Engineer: The target is a carbonic anhydrase from the Parcubacteria group: MVLKQITSVGLRKEHYKAGALILYCVDRRGKEALEEFIRVKEFEHYDLIQIPGGAKALVAPMNDITGRRSIWNYIVRLVGRKMILSWISILIQLHHAGRIILTTHIDCGAFGGSSSFLLPELERGIHKSWLRKSKDFLAKKFPKIPIEAYFVDYDGFWQVF
The starting binder is a nanobody: QVQLQESGGGLVQAGGSLRLSCAASGSIFSELYLGWYRQAPGKLRELVAAISNSGRTNYADSVKGRFTISRDNAKNTVYLQMNSLKAEDTAVYYCNAILFINDIANMYWGQGTQVTVSS

Computed backbone of the complex, before any changes:
């Protein structure tokens, strides 16, 4: 069988240690913000978990701002939490993550978008509250690893913890 | 820590009016940001109206000019006056409160009250 080569830049052969493991949302509007953050932090290597809602996926309540209340949604969220925890554990073990970086971003669909908040000024505070819950949850599971939390808005990354 | 109890829901004819109330307890009411959300069957919960701790208001476009949010800090109660009701306003209405503690937002919900607008 002859395979057609489409690109020329390939996978590196060398294994690496991750300076950070980053939980980031799937929202494509955040691509350039993440690239700048990586340059500013000077991570030579990192691992990236992209999932709807970013760090909120770890602690999202059954009754969230979008009104999802069914027992089925609760089961799906619980199973998803276990999956994310197993991914984090595997990546720490394989790539020796030096820190865990938790993020959420402005106008996130998993949070109902910016228009779902009572007032615009409350959005950052609510994201900060979810990031704190996510940090506290992970610190119990991985007590030896530093955990940082960031809110990403239209101006960039803001460290909240 | 904050408890919210809605009242005033029910069945009303299109074009009619209804006033929802939400009594709050368990915290200093004047510090709360307050609002009303609604959820129709099969839809996501949506913001209807909000009022800040300083009295500044925000309304969904679909209810502007028809609904008025107000608060009475002496009675620890937030109100939603709903006028010119339409069938599309049929939903469960939820009271929401946000309290900042050390710059962390804490969000609280009531149990909801049904509003049904008949033609």
């Amino acid at each position: 069988m002859v395979l057609k080569q489409i690109t020329s830049v390939g996978l590196r052969k060398e294994h690496y240690k991750a300076g950070a493991l980053i939980l980031y949302c799937v929202d494509r509007r955040g691509k350039e913000a993440l690239e700048e953050f990586i340059r500013v932090k000077e991570f030579e290597h990192y691992d990236l978990i992209q999932i709807p809602g970013g760090a909120k996926a770890l602690v999202a309540p059954m009754n969230d701002i979008t009104g999802r209340r069914s027992i089925w949604n609760y089961i799906v969220r619980l199973v998803g939490r276990k999956m994310i925890l197993s991914w984090i554990s595997i990546l720490i073990q394989l790539h020796h993550a030096g820190r865990i970086i938790l993020t959420t971003h402005i106008d996130c669909g998993a949070f109902g978008g910016s228009s779902s908040f009572l007032l615009p000024e409350l959005e950052r505070g609510i994201h900060k509250s979810w990031l704190r819950k996510s940090k506290d949850f992970l610190a119990k599971k991985f007590p030896k690893i530093p955990i940082e939390a960031y809110f990403v808005d239209y101006d960039g990354f803001w460290q909240v913890f | 820590q904050v408890q919210l109890q809605e009242s005033g829901g029910g069945l009303v004819q299109a074009g009619g009016s209804l006033r929802l109330s939400c009594a709050a307890s368990g915290s200093i009411f004047s510090e709360l940001y307050l609002g009303w959300y609604r959820q129709a069957p099969g839809k996501l919960r949506e913001l209807v109206a909000a009022i800040s701790n300083s009295g500044r208001t925000n309304y969904a476009d679909s209810v502007k000019g028809r609904f008025t949010i107000s608060r009475d800090n002496a009675k620890n109660t937030v109100y939603l006056q709903m006028n010119s009701l339409k069938a599309e306003d049929t939903a469960v209405y939820y009271c929401n409160a946000i309290l900042f503690i050390n710059d962390i937002a804490n969000m609280y919900w009531g149990q909801g009250t049904q509003v049904t607008v008949s033609s």
Where do they meet?

Analyst: Mainly along the target's largely helical stretch from S116 to R132. Its hydrophobic L118, L119, L122 and I126 meet the nanobody's framework and binding loops, the CDRs, while its E121 forms a salt bridge with binder R56. The framework also touches target I65 to G67. Numbering is sequential along each chain, not an antibody scheme. All structures and binding outcomes here are computed predictions, not measurements.

Engineer: Is the binder swap I98K harmful or helpful?

Analyst: Very harmful, the prediction says. In CDR3, I98 rests against target L118 and I126. With lysine there, no reliable pose emerges, plausibly because burying a charge among hydrophobic side chains is costly. The starting design remains the current lead.

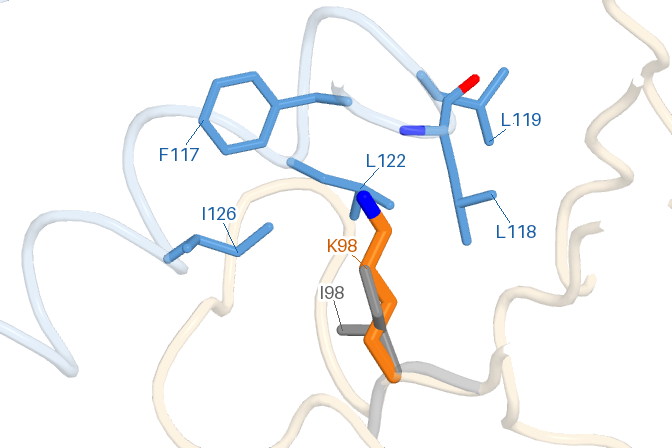
I98K laid onto the earlier pose near target F117, L118, L119, L122 and I126, with the old side chain gray, the new one orange and target residues blue. These views use one predicted model apiece and draw its polar contacts as dashes; the text follows the consensus of the predictions, so the two can differ.

Engineer: So if I introduce S52N, does binding go down?

Analyst: No, predicted binding goes up. S52 in CDR2 only grazes target L119, whereas the longer asparagine hydrogen-bonds to target E121. The pose also shifts: binder D103 gains a salt bridge to target R132 and binder F100 reaches target I126, though some contacts go, including binder Y33 against target L119. The benefit may therefore extend beyond the new hydrogen bond. This design becomes the current lead.

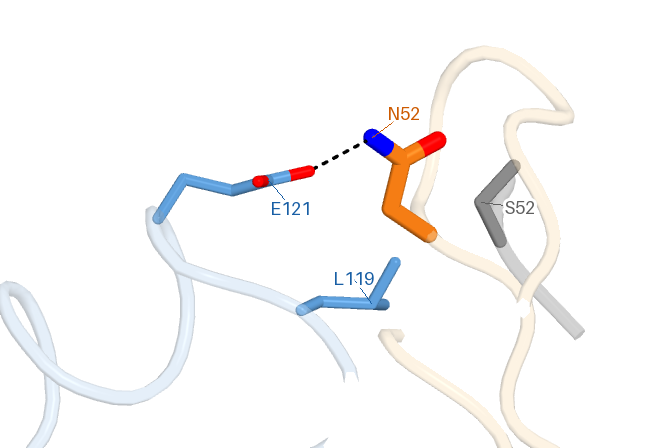
S52N with target L119 and E121.

Engineer: Would M107P disrupt binding to the target?

Analyst: Yes, severe disruption is predicted, so methionine stays. M107 in CDR3 has no consistent target contact in the current lead, yet the proline design finds no dependable pose. The contacts don't explain that. Proline restricts the backbone and removes its amide hydrogen, so it may distort the loop.

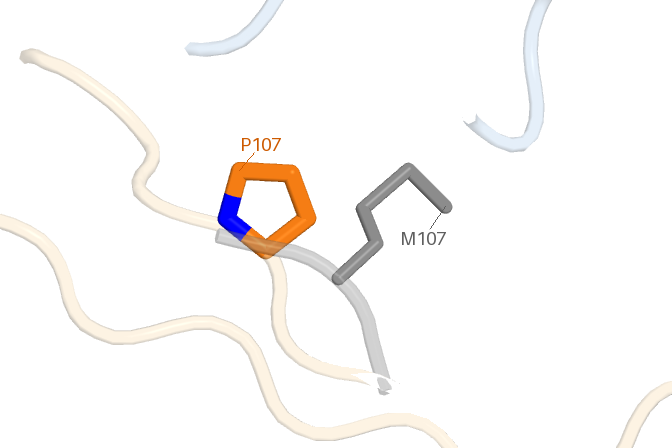
M107P, with no target residue close enough to draw.

Engineer: Does F100M help or harm?

Analyst: It does considerable harm to modelled binding. The F100 ring in CDR3 covers target L122, G125 and I126, while methionine keeps only L122. The binder shifts, and despite some new contacts, its N52 and R56 both lose their bonds to target E121. A broad, rigid ring probably seats the loop on this helix better than a flexible chain. F100 stays.

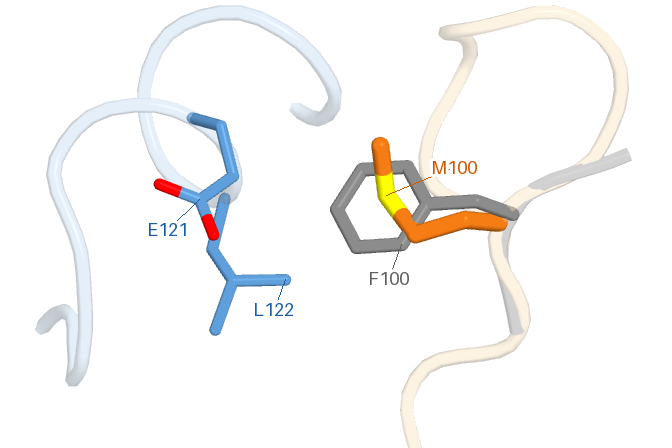
F100M with target E121 and L122, the old binder laid onto the new pose.

Engineer: If I introduce A50M, does binding drop?

Analyst: Yes, it is predicted to drop. A50 in CDR2 already touches target L118 and L119, and methionine touches the same pair. The pose moves, with binder Y33 replacing N52 as a hydrogen-bond partner of target E121, and binder F100 losing target G125. The extra bulk seems to nudge the interface into a poorer fit, so alanine is kept.

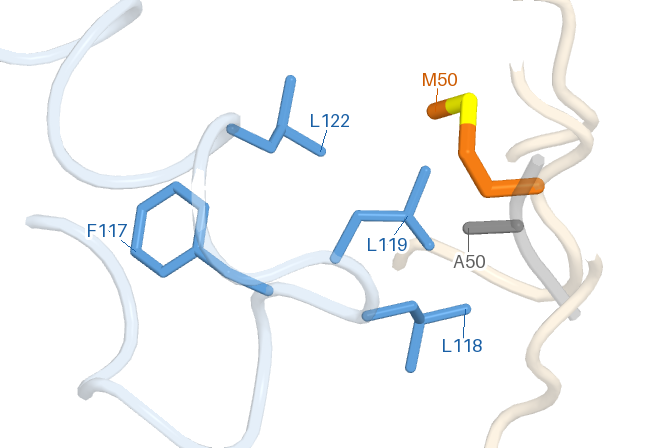
A50M with target F117, L118, L119 and L122.

Engineer: Would N58G disrupt binding?

Analyst: No, it enhances predicted binding. N58 in CDR2 lies against target L118 and hydrogen-bonds to its backbone. Glycine only brushes L118 and L119, and binder F100 loses target L122, so the contacts alone don't account for the gain. Perhaps removing the side chain relieves crowding, or glycine allows a more suitable backbone shape. The current lead is now S52N/N58G.

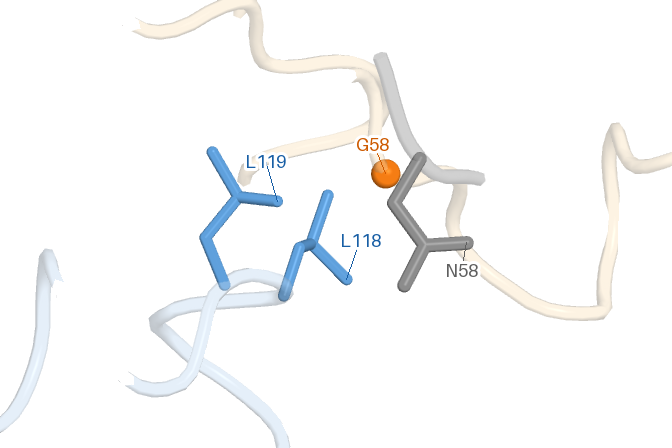
N58G with target L118 and L119.

Engineer: Is G58K harmful or helpful?

Analyst: Harmful, apparently, and by a wide predicted margin. Where glycine makes only a glancing contact, lysine presses on target L118 and hydrogen-bonds to the backbone of target F117. But the pose shifts, taking binder L47 off both residues and binder A50 off target L119. The new bond appears to come at the expense of hydrophobic packing. Glycine stays.

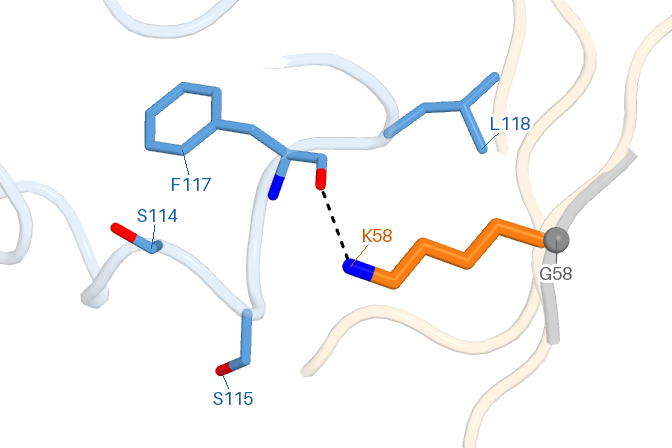
G58K with target S114, S115, F117 and L118, the old binder laid onto the new pose.

Engineer: And with G58M, does binding go down?

Analyst: Yes, computed binding drops sharply, and the swap is discarded. Glycine's light touch on target L118 and L119 gives way to a design with no trustworthy pose. Methionine is uncharged, which suggests that charge alone is not the difficulty at this position.

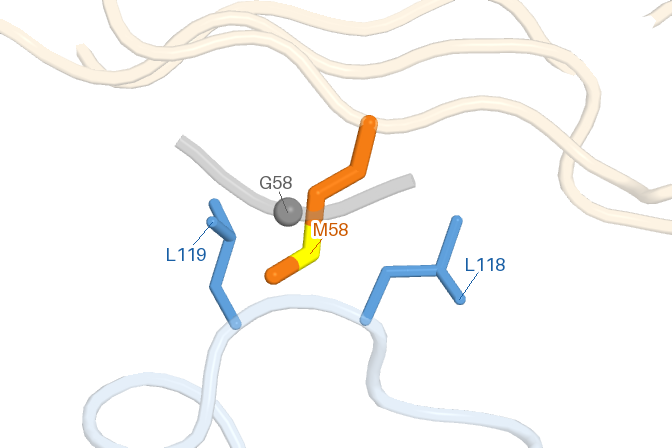
G58M with target L118 and L119.

Engineer: Would Y59P disrupt binding to the target?

Analyst: No, predicted binding looks undisturbed. Tyrosine and proline both just skim target L118 from this CDR2 position, and binder A60 picks up a contact with that leucine. The ring seems to contribute little, and the backbone apparently tolerates proline. Without a clear gain, the current lead keeps Y59.

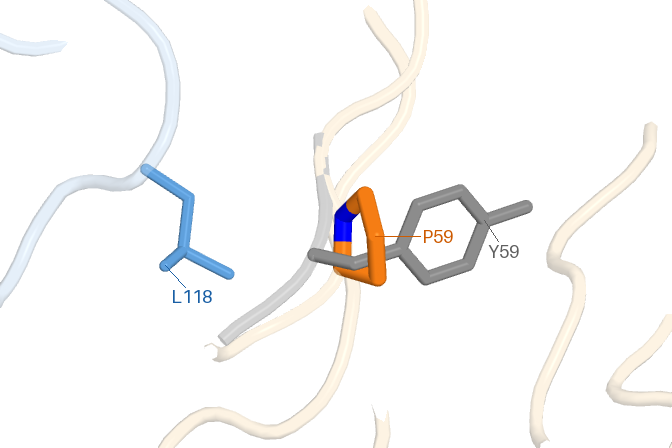
Y59P with target L118.

Engineer: Is G58V a help or a harm?

Analyst: A large harm, by prediction, so it isn't kept. Glycine sits lightly beside target L118 and L119, but the valine design cannot be placed with confidence. Valine is short, yet it branches next to the backbone, so it could both crowd the target loop and restrict the shape of CDR2.

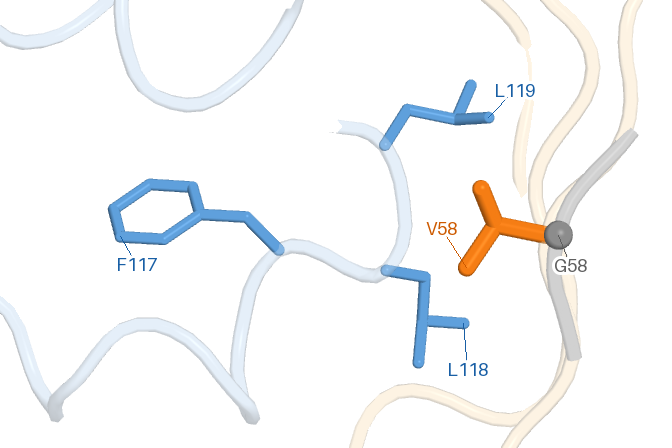
G58V laid onto the earlier pose, with target F117, L118 and L119.

Engineer: So if I introduce G58R, does binding go down?

Analyst: Yes, it is expected to fall steeply. Unlike glycine, arginine hydrogen-bonds to the backbones of target F117 and L118, and it leans on L119. Yet the binder moves, its L47 losing target F117, N52 losing E121 and D103 losing K128. More contacts at one residue need not improve the whole interface, and accommodating this side chain probably costs more than it returns. The current lead is unchanged.

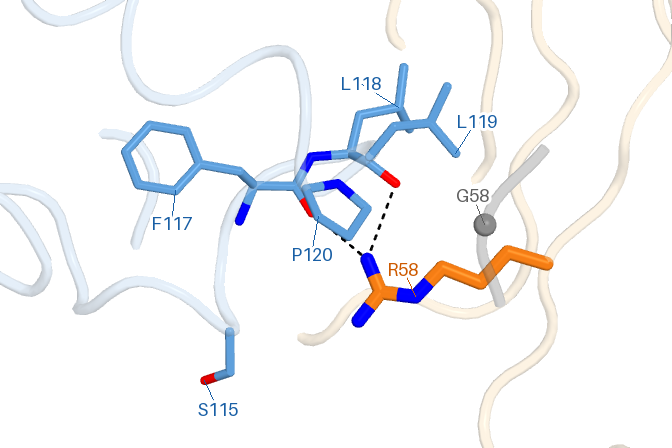
G58R with target S115, F117, L118, L119 and P120.

Engineer: Would I104L disrupt binding?

Analyst: No, modelled binding is about the same. Either side chain at this CDR3 position lies against target R132 and K133, presumably along the hydrocarbon stems of those charged residues. The two isomers have the same size, and their branching seems unimportant here. I104 is retained.

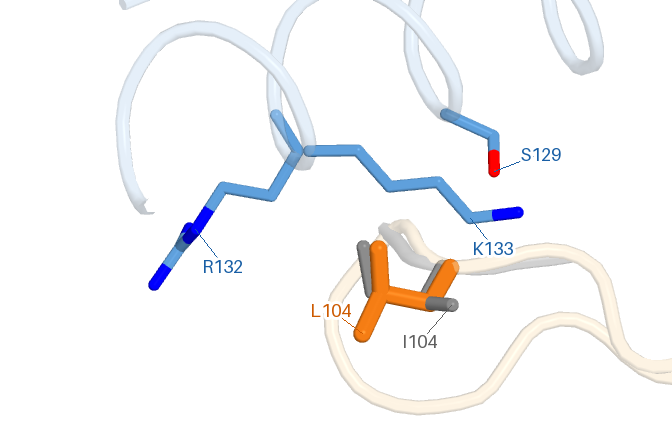
I104L with target S129, R132 and K133.

Engineer: Is A50F harmful or helpful?

Analyst: Harmful, according to the prediction. Alanine touches target L119 in the current lead, and phenylalanine adds target L122 with no evident losses elsewhere. The contacts don't explain the decline, though the ring may be too large to fit comfortably. Alanine stays.

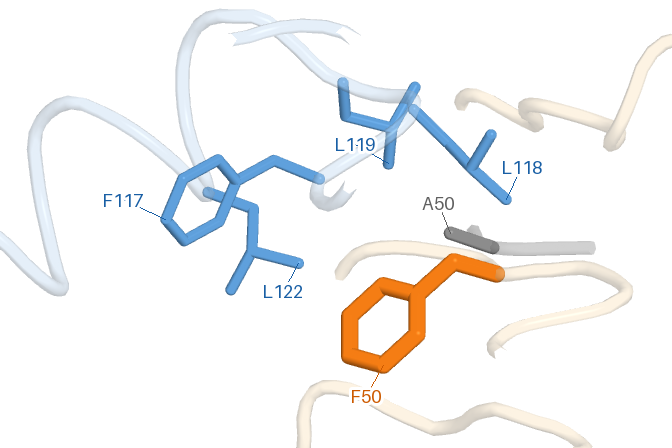
A50F with target F117, L118, L119 and L122.

Engineer: If I restore the serine with N52S, does binding go down?

Analyst: No, predicted binding holds steady. The hydrogen bond to target E121 disappears, leaving serine in faint contact with L119 and E121, while binder F100 regains target L122. That packing may compensate. Asparagine's earlier advantage thus seems to depend on context, fading once G58 is present. The current lead keeps N52.

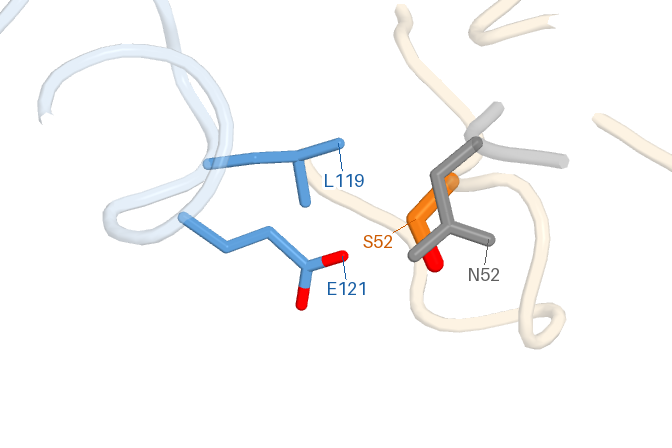
N52S with target L119 and E121.

Engineer: Would A50W disrupt binding to the target?

Analyst: Yes, computed binding is badly disrupted, and the swap is dropped. Alanine fits against target L119, whereas tryptophan leaves no convincing pose. Together with methionine and phenylalanine, this points to limited room, with the largest side chain faring worst.

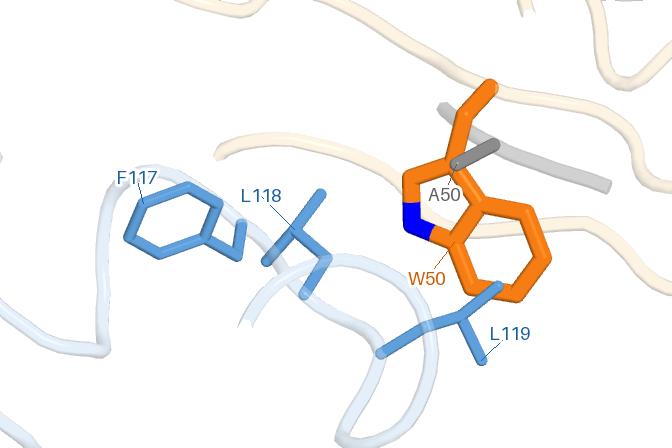
A50W with target F117, L118 and L119.

Engineer: Which design comes out best overall?

Analyst: S52N/N58G, with a confidently modelled interface and far better predicted binding than the start: QVQLQESGGGLVQAGGSLRLSCAASGSIFSELYLGWYRQAPGKLRELVAAINNSGRTGYADSVKGRFTISRDNAKNTVYLQMNSLKAEDTAVYYCNAILFINDIANMYWGQGTQVTVSS

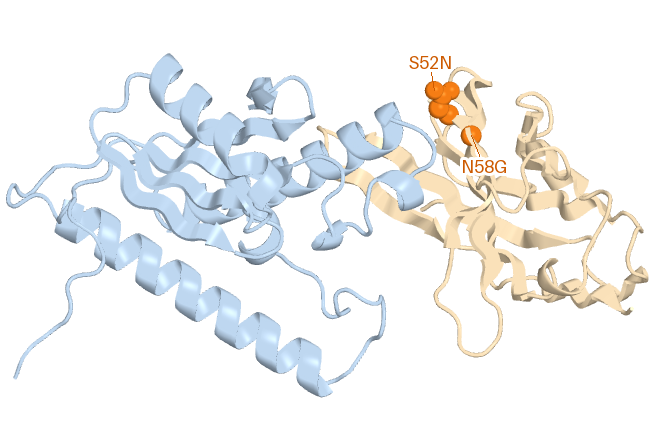
The whole final complex, with the target pale blue, the binder pale orange and the changed positions, S52N/N58G, as orange spheres.

Engineer: What does this target want from a binder?

Analyst: The predictions favor hydrophobic cover flanked by polar partners. Binder L47 meets target F117 and L118, A50 meets L119, and Y33 meets L122, while the ring of binder F100 lies over G125 and I126. On the polar side, binder R56 and N52 engage target E121, and binder D103 forms salt bridges with K128 and R132. The backbone of binder A105 hydrogen-bonds to target S129. The roles of Y33, L47, R56, D103 and A105 rest on modelled contacts alone, since no swap tests them.

The swaps favor small binder residues facing the target's L118 and L119 loop: alanine at 50 and glycine at 58. Position 100 prefers phenylalanine to methionine, 104 accepts isoleucine or leucine, and 52 takes asparagine or serine once G58 is in place. The predictions argue against lysine at hydrophobic position 98, proline at 107, and added bulk at 50 or 58, even when the larger side chain makes new contacts of its own.